The target is a NIPSNAP domain-containing protein from Alphaproteobacteria: MIIEHRTYKIKPGKLNLLMDLYEKEGMAVHKEILGNQIGYFYTEIGPLNEIVHLYGYESLDDRAKRRKKLSQNEVWQKYITKAIDLIEYQESKILLPADFSAIK

The starting binder is an antibody Fv: VH: EVQLVQSGAEVKKPGESLKISCKGSGYTRRLSLIGWVRQMPGKGLEWMGMIILNSGDAYYSEKFKVQVTISADKSISTAYLQWSSLKASDTAMYYCARRKTADVRALAYWGQGTLVTVSS VL: DIVMTQTPLSLSVTPGQPASISCRSSQSLLDDDGKNRLHWYLQKPGQSPQLLIYEASNRASGVPDRFSGSGSGTDFTLKISRVEAEDVGVYYCMQNYTIHSTFGQGTKVEIK

Predicted structure:
């Protein structure tokens, strides 16, 4: 399994608005299409207004296939159109679990 | 100052592949969304799709989703528009464009355009 | 897909006279935050498009005050109070209420 670590820096004062929007409009389709959401987190201490998503995929090809399907989904497109307005910055990186990791 | 600089004009034959580029300049700690717009000779503007440079997430209009691939190399602030097999009907001017800010969705910054000519 | 319809498609104007261009969308462009996701662009001959009006009524930086935008929901208007020679080109409305943006057909403005 490979892990995608996505970090989103949210505009000041907009964190709860984005999380509410995600839960109500994007979460169901996002979890269904990507298939393995490991977690959705926000900062309590440290850099404020950050959200972290972790997703597992079988491979980079599996990820590409699932994300293409997501980008074509009308419900997701409606969500992301609004969500982009609230995001100051985002980044993504691909992780490999260590052999001793509980998640592999 | 934000600038978008596109690759130069291309003359191609049907069936050939092509990849054109749009490079952003200036400081961008913000979300960078690059859209692609086609203008066929003597015709209006057509939205093709967009990419978020930061993540490589691409979104296509229905008309273009099987015709082109939109990609990015965030390390050099560059978006790409790519055809695997050009047709004569792909002859057009291609613009890249970028939002003013993430929440002001209007396309405030435009590249100079890349003229693509596909003829036998 | 949201269809954008401009009228007229062509406009010939005596210098110094007003011009008005209409843009109609197939669905409301008024978003939940009270903003209309409708923008106006000018493409002068041989140039890239340039932003004139964003969110229906806000002039972009450096745009003369003879340009004004109005309307809400499905009906929008661009007005030029006094057309000048430099205003020649094709005017487009554009929506990005959805991520699948669409342009109107364009309105060619000429001086007669």
């Amino acid at each position: 399994m490979i892990i995608e670590h996505r970090t989103y820096k949210i505009k000041p004062g907009k964190l709860n608005l984005l999380m509410d929007l995600y839960e109500k409009e994007g979460m169901a389709v996002h979890k269904e299409i990507l298939g393995n959401q490991i977690g959705y987190f926000y900062t309590e201490i440290g850099p404020l207004n950050e959200i972290v998503h972790l997703y597992g995929y079988e491979s980079l090809d599996d990820r590409a296939k699932r994300r293409k399907k997501l980008s074509q989904n009308e419900v997701w497109q409606k969500y992301i159109t609004k969500a982009i307005d609230l995001i100051e910055y985002q980044e993504s990186k691909i992780l490999l679990p260590a052999d001793f990791s509980a998640i592999k | 100052e934000v600038q978008l600089v596109q690759s130069g004009a291309e003359v191609k034959k049907p069936g050939e592949s092509l990849k054109i580029s749009c490079k952003g300049s200036g400081y961008t700690r913000r979300l960078s969304l690059i859209g692609w717009v086609r203008q066929m000779p003597g015709k209006g503007l057509e939205w093709m799709g967009m990419i978020i440079l930061n993540s490589g997430d691409a979104y296509y209009s229905e008309k273009f989703k099987v015709q082109v691939t939109i990609s990015a190399d965030k390390s050099i602030s560059t978006a790409y528009l790519q055809w695997s097999s050009l047709k004569a009907s792909d002859t057009a001017m291609y613009y890249c464009a970028r939002r003013k800010t993430a929440d002001v969705r209007a396309l405030a910054y435009w590249g100079q355009g890349t003229l693509v000519t596909v003829s036998s | 897909d949201i269809v954008m319809t401009q009228t007229p498609l062509s406009l010939s104007v005596t210098p110094g006279q007003p011009a008005s261009i209409s843009c109609r969308s197939s669905q409301s462009l008024l978003d939940d935050d009270g903003k209309n996701r409708l923008h106006w662009y000018l493409q002068k001959p041989g140039q890239s498009p340039q932003l004139l009006i964003y969110e229906a009524s806000n002039r972009a930086s450096g745009v003369p005050d003879r340009f004004s935008g109005s309307g809400s929901g499905t009906d929008f208007t661009l007005k030029i109070s006094r057309v000048e020679a430099e205003d020649v080109g094709v005017y487009y409305c554009m929506q990005n209420y959805t991520i699948h943006s669409t342009f109107g057909q364009g309105t060619k403005v000429e001086i007669k």

Binder residues carry HC or LC, for heavy or light chain, and are numbered sequentially along each chain; residues without a prefix are the target's. Every structure here is predicted, and every outcome comes from a model's scoring of the interface, untested by experiment.

The site includes a helical stretch from W76 to D85, which presents the hydrophobic I80 and I84, and continues through I87 into a strand from E88 to S92. The basic R6, K11 and R67 lie nearby. We compare each variant with the running best, initially the starting design.

Round one pairs HC L33V with HC R105L. The original leucine rests against I84, and the arginine forms a salt bridge with D85. Predicted affinity decreases sharply. The model cannot place this variant reliably, so we have no new contacts to read. Shortened hydrophobic reach, the missing charge, or both could be responsible.

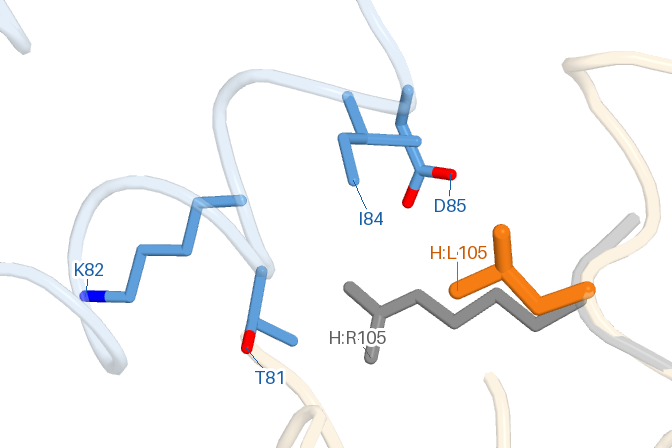
HC R105L, with the old side chain in gray, the new one in orange, and target T81, K82, I84 and D85 in blue. Dashes in these pictures mark polar contacts in a single prediction; some don't hold up in repeat predictions, and the text doesn't count them.

Round two makes HC A58Q and HC A102L. The first alanine grazes S71, and the second brushes K11, I84, D85 and I87. The pair is predicted to be tolerated, without benefit, and is left behind. The glutamine still only grazes S71, while the leucine lies against K11 and E88, charged partners that probably offer it little reward.

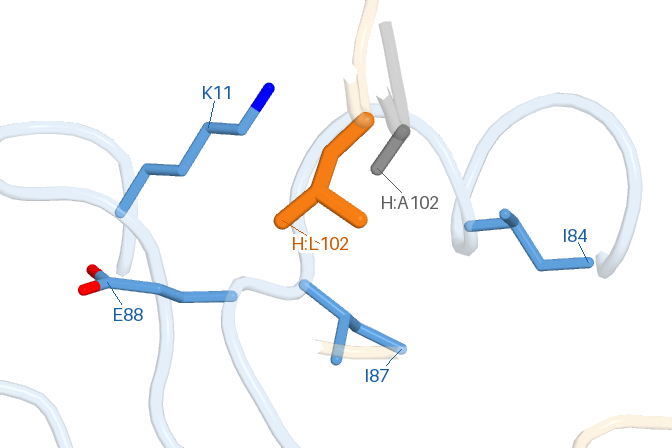
HC A102L beside target K11, I84, I87 and E88.

Next comes HC L31I. This leucine contacts I87 and Q90, and its backbone hydrogen-bonds to that of E88. Predicted affinity holds about level, so the running best stays. Isoleucine keeps those contacts and adds packing against E88, apparently too small a difference to matter in this variant.

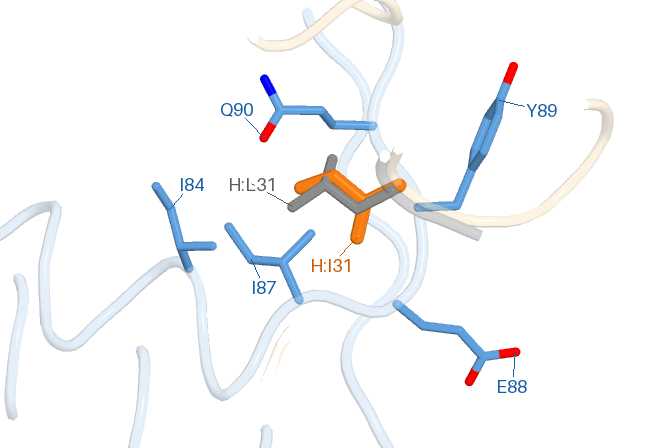
HC L31I with target I87, E88, Y89 and Q90.

In round four, HC S55A removes a hydroxyl that hydrogen-bonds to Q90. The variant is comparable by the score and is not kept. Alanine sits against Q90, HC N54 loses its bond to the Q90 backbone, and HC D57 gains a bond to Q90. These exchanges may roughly cancel.

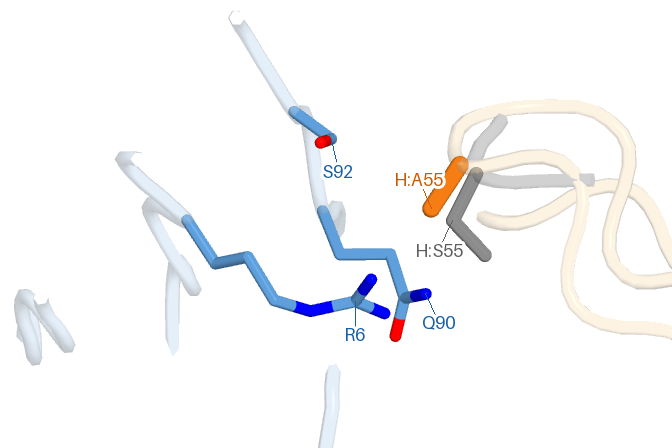
HC S55A near target R6, Q90 and S92.

Round five, HC M50I, replaces a methionine that just reaches I84. There is no clear predicted gain or loss, and methionine stays. Isoleucine makes no lasting target contact, which suggests that the original touch contributes little.

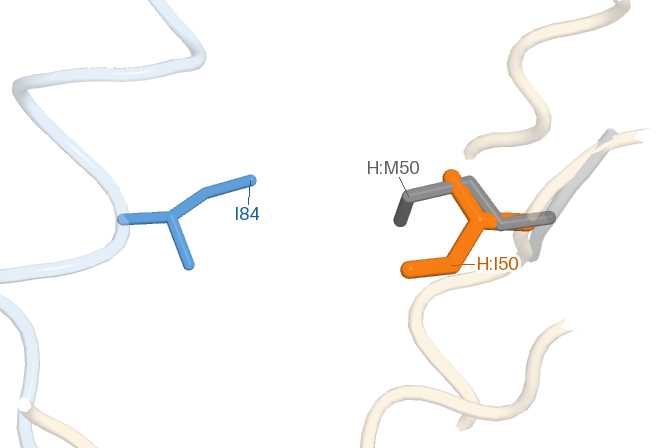
HC M50I and target I84.

With HC R29K, we change an arginine at the fringe of E88 and Y89. The edit is predicted to be neutral and is set aside. Lysine only skims Y89; keeping the charge at a loosely engaged position plausibly changes little.

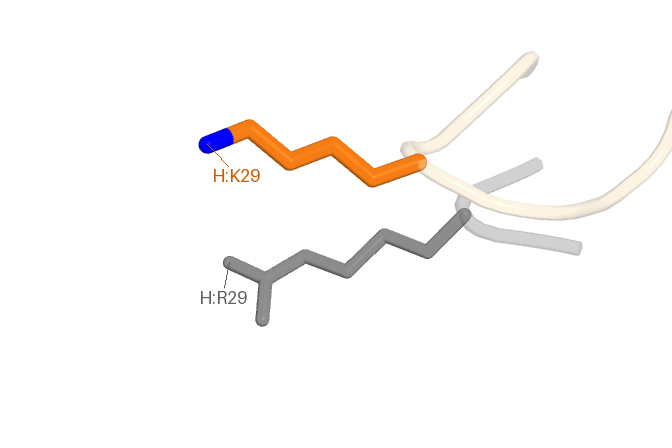
A close view of HC R29K.

Round seven is HC D103K. The aspartate forms a salt bridge with K11 and lies against D85. This is a predicted loss, and we keep the aspartate. The new lysine hardly contacts K11, and the likely cost is turning an attractive pair into two positive charges.

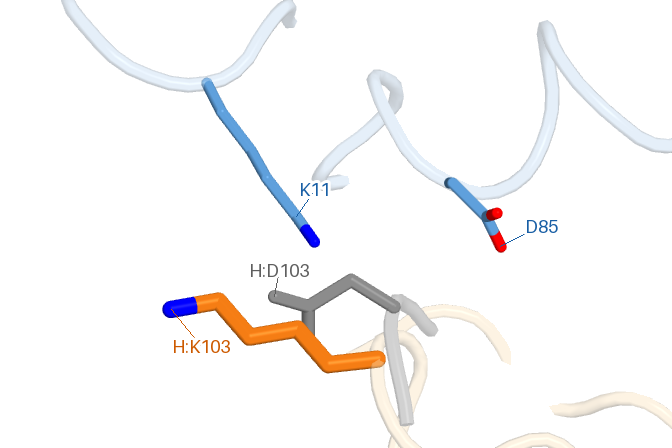
HC D103K with target K11 and D85.

Round eight combines HC S32Q and LC D33N, at positions with no persistent target contact. The variant is superior by the score and becomes the running best. Neither new residue engages the target steadily, although HC R29 now settles against Y89. An indirect effect on the loops is possible, but the contacts give no clear explanation, and neither edit can be credited alone.

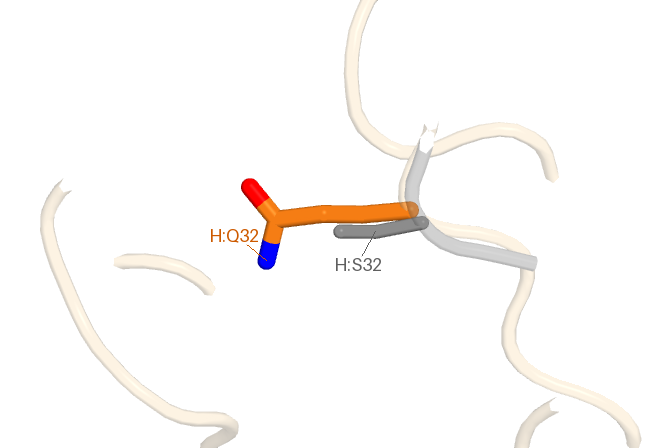
A close view of HC S32Q.

Round nine tries HC L31I on this new background, where leucine still touches I87 and Q90 and bonds to the E88 backbone. Predicted affinity increases, and the edit is carried forward. Isoleucine retains I87 and the backbone bond, trading Q90 packing for E88. HC R29 gains a backbone-to-backbone bond with Q90 and contact with E91, and HC R30 meets Y89. Meanwhile, HC I52 leaves Q90 and HC R99 loses its salt bridge to D85. The beta-branched side chain may help align the loop with the target strand, but given round three, the benefit seems to depend on one or both edits from round eight.

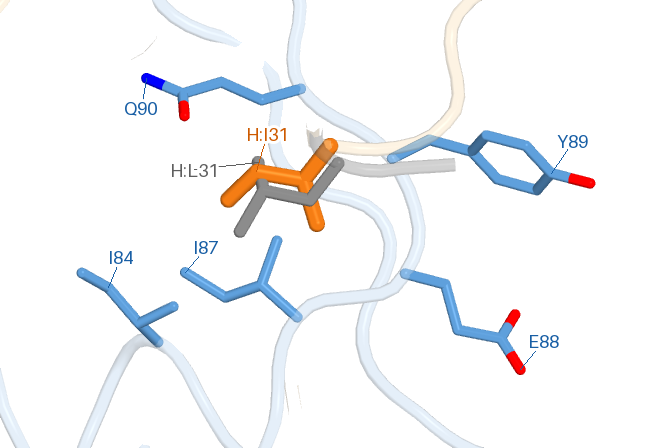
HC L31I alongside target I84 and I87 through Q90.

In round ten, HC S55D alters a serine now in only faint contact with R6, R63, Q90 and S92. The variant is inferior by the score and is dropped. Yet aspartate presses against R6, forms a salt bridge with it, and hydrogen-bonds to Q90. These contacts do not explain the loss; the cost may lie in shedding water or crowding another acid beside HC D57.

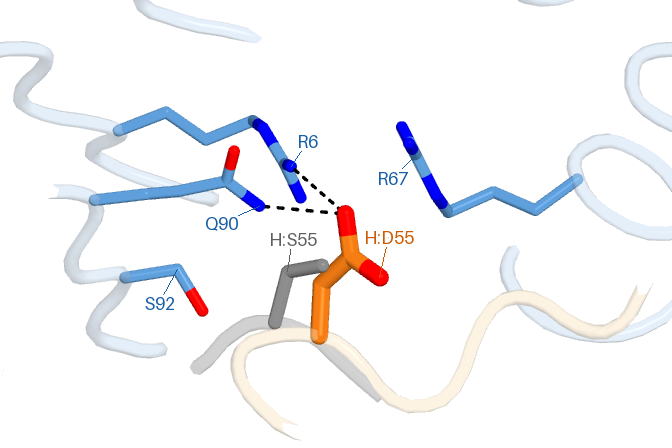
HC S55D among target R6, R67, Q90 and S92.

LC T98S follows, at a threonine that lightly touches T81. Predicted affinity is essentially unchanged, and threonine stays. Serine is equally peripheral, and the backbone hydrogen bond between LC I99 and T81 disappears, suggesting that this bond is dispensable here.

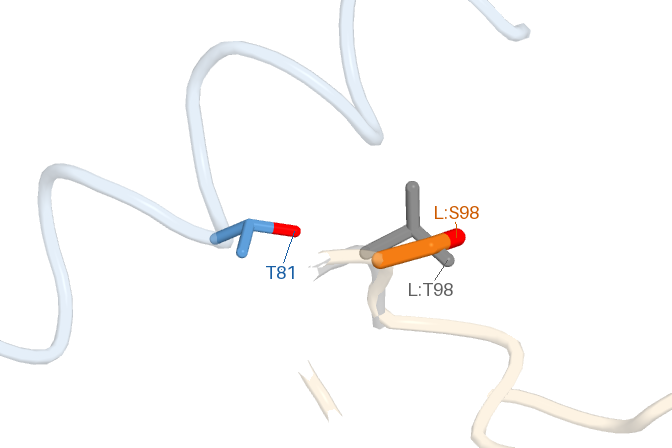
LC T98S next to target T81.

Round twelve makes HC I52L, where isoleucine leans on I84. The edit is predicted to be damaging and is not adopted. Leucine still reaches I84, but HC R29 loses its Q90 backbone bond and E91 contact, and HC R30 leaves Y89. New contacts from HC R29 to Y89 and HC S55 to Q90 apparently do not compensate. The altered branching may shift how the neighboring loop meets the strand.

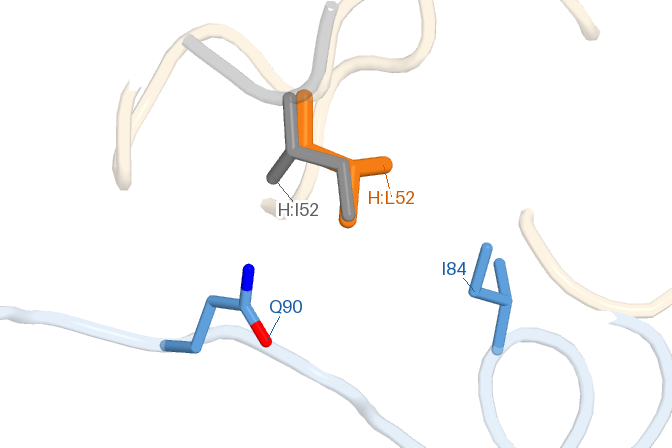
HC I52L with target I84 and Q90.

Now consider HC D57Y. This aspartate forms salt bridges with both R6 and R67. Predicted affinity decreases, so the running best stands. Tyrosine lies against R67 and L70, and HC S55 gains backbone hydrogen bonds to R67 and Q90. That is probably a poor exchange for an acid serving both arginines.

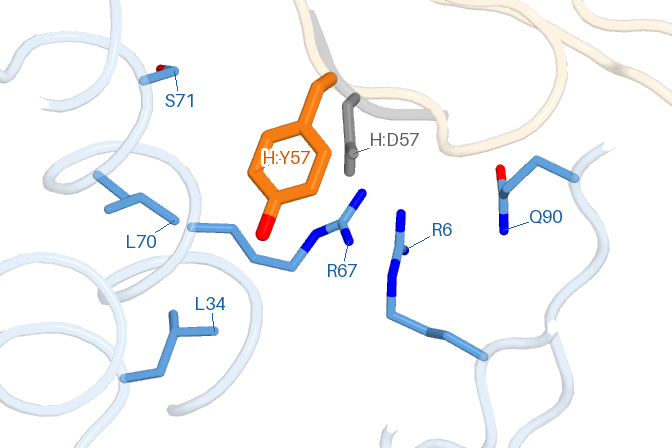
HC D57Y near target R6, R67, L70 and Q90.

Round fourteen joins HC R30G to HC R105Y. The first arginine contacts Y89, and the second pairs with D85. The result is a large predicted loss, and both arginines stay. Glycine scarcely reaches E88 and Y89, while tyrosine touches D85 without matching its charge. HC I52 and HC D57 pick up Q90, but HC R29 releases Q90 and E91, and HC L33 releases I84. As in round one, losing the HC R105 charge is a suspect, though glycine could also loosen its own loop.

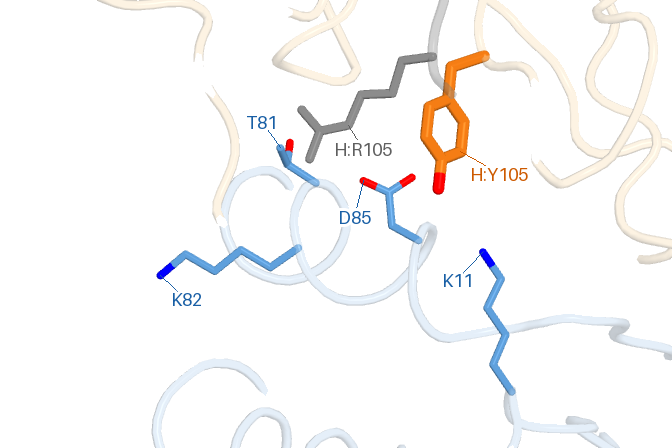
HC R105Y with target K11, T81, K82 and D85.

Round fifteen brings HC Y59D and HC A102L. The tyrosine rests on S71 and I80 and hydrogen-bonds to W76; the alanine by now sits against I84. The variant is far inferior by the score and is discarded. No dependable binding geometry emerges. Losing the aromatic ring is the likelier cause, since HC A102L is tolerated in round two, although the background there differs.

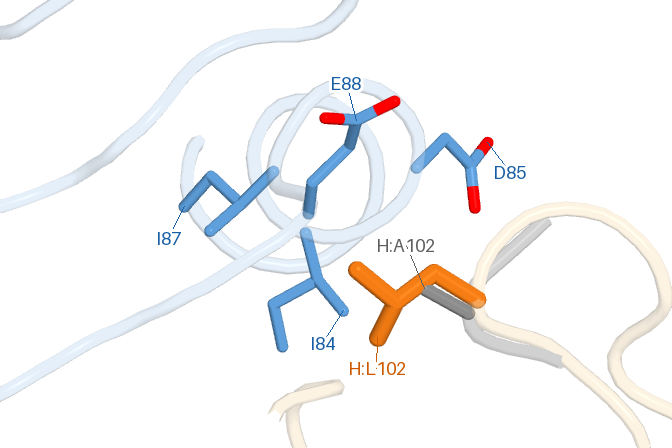
HC A102L, laid onto the earlier design's pose, with target I84, D85, I87 and E88.

Round sixteen is LC N96S, at an asparagine with no stable target contact. The edit is predicted to be advantageous and enters the running best. Serine makes no stable contact either, so the contacts leave this gain unexplained. Perhaps the smaller residue helps its loop settle.

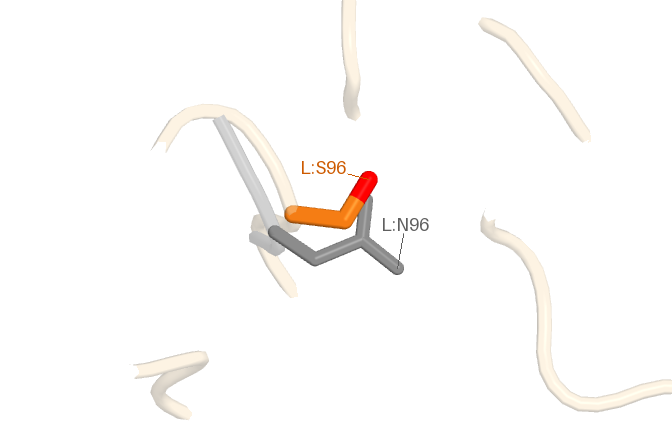
A close view of LC N96S.

The best design overall carries HC L31I, HC S32Q, LC D33N and LC N96S. It is far superior to the start by the score, and its interface is predicted with confidence. Its sequence is: VH: EVQLVQSGAEVKKPGESLKISCKGSGYTRRIQLIGWVRQMPGKGLEWMGMIILNSGDAYYSEKFKVQVTISADKSISTAYLQWSSLKASDTAMYYCARRKTADVRALAYWGQGTLVTVSS VL: DIVMTQTPLSLSVTPGQPASISCRSSQSLLDDNGKNRLHWYLQKPGQSPQLLIYEASNRASGVPDRFSGSGSGTDFTLKISRVEAEDVGVYYCMQSYTIHSTFGQGTKVEIK

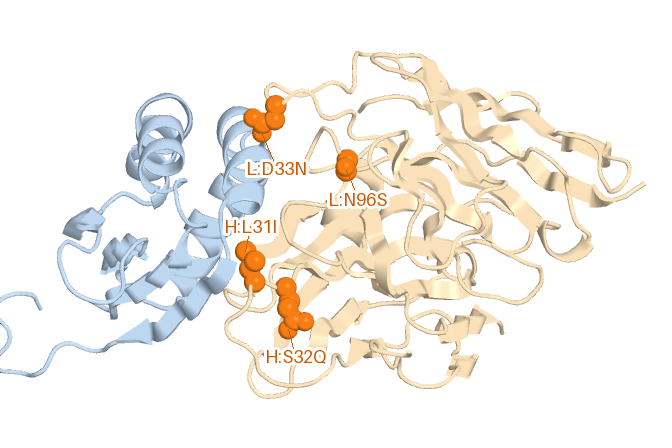
The whole complex, with the target in pale blue, the binder in pale orange, and side chains that differ from the start as orange spheres.

So what does this target want? Along its strand, the predictions favor backbone pairing, HC I31 with E88 and HC R29 with Q90, and in the best design that arginine also forms a salt bridge with E91. Along the helix, they favor well-fitted hydrophobic groups: HC L33, HC I52 and HC A102 around I84, and the aromatic HC Y59 against I80. They also favor complementary charges, with acidic HC D57 facing R6 and R67, acidic HC D103 facing K11, and basic HC R105 and LC R37 facing D85. The case for HC L33, HC Y59 and HC R105 rests on paired edits, and that for LC R37 on modelled contacts alone.

The predictions argue against removing or reversing those charges, changing the branching at HC I52, or adding an acid at HC S55, even when new contacts appear. They also favor attention to loop residues that make no steady target contact, since these may decide whether an edit at the interface pays off.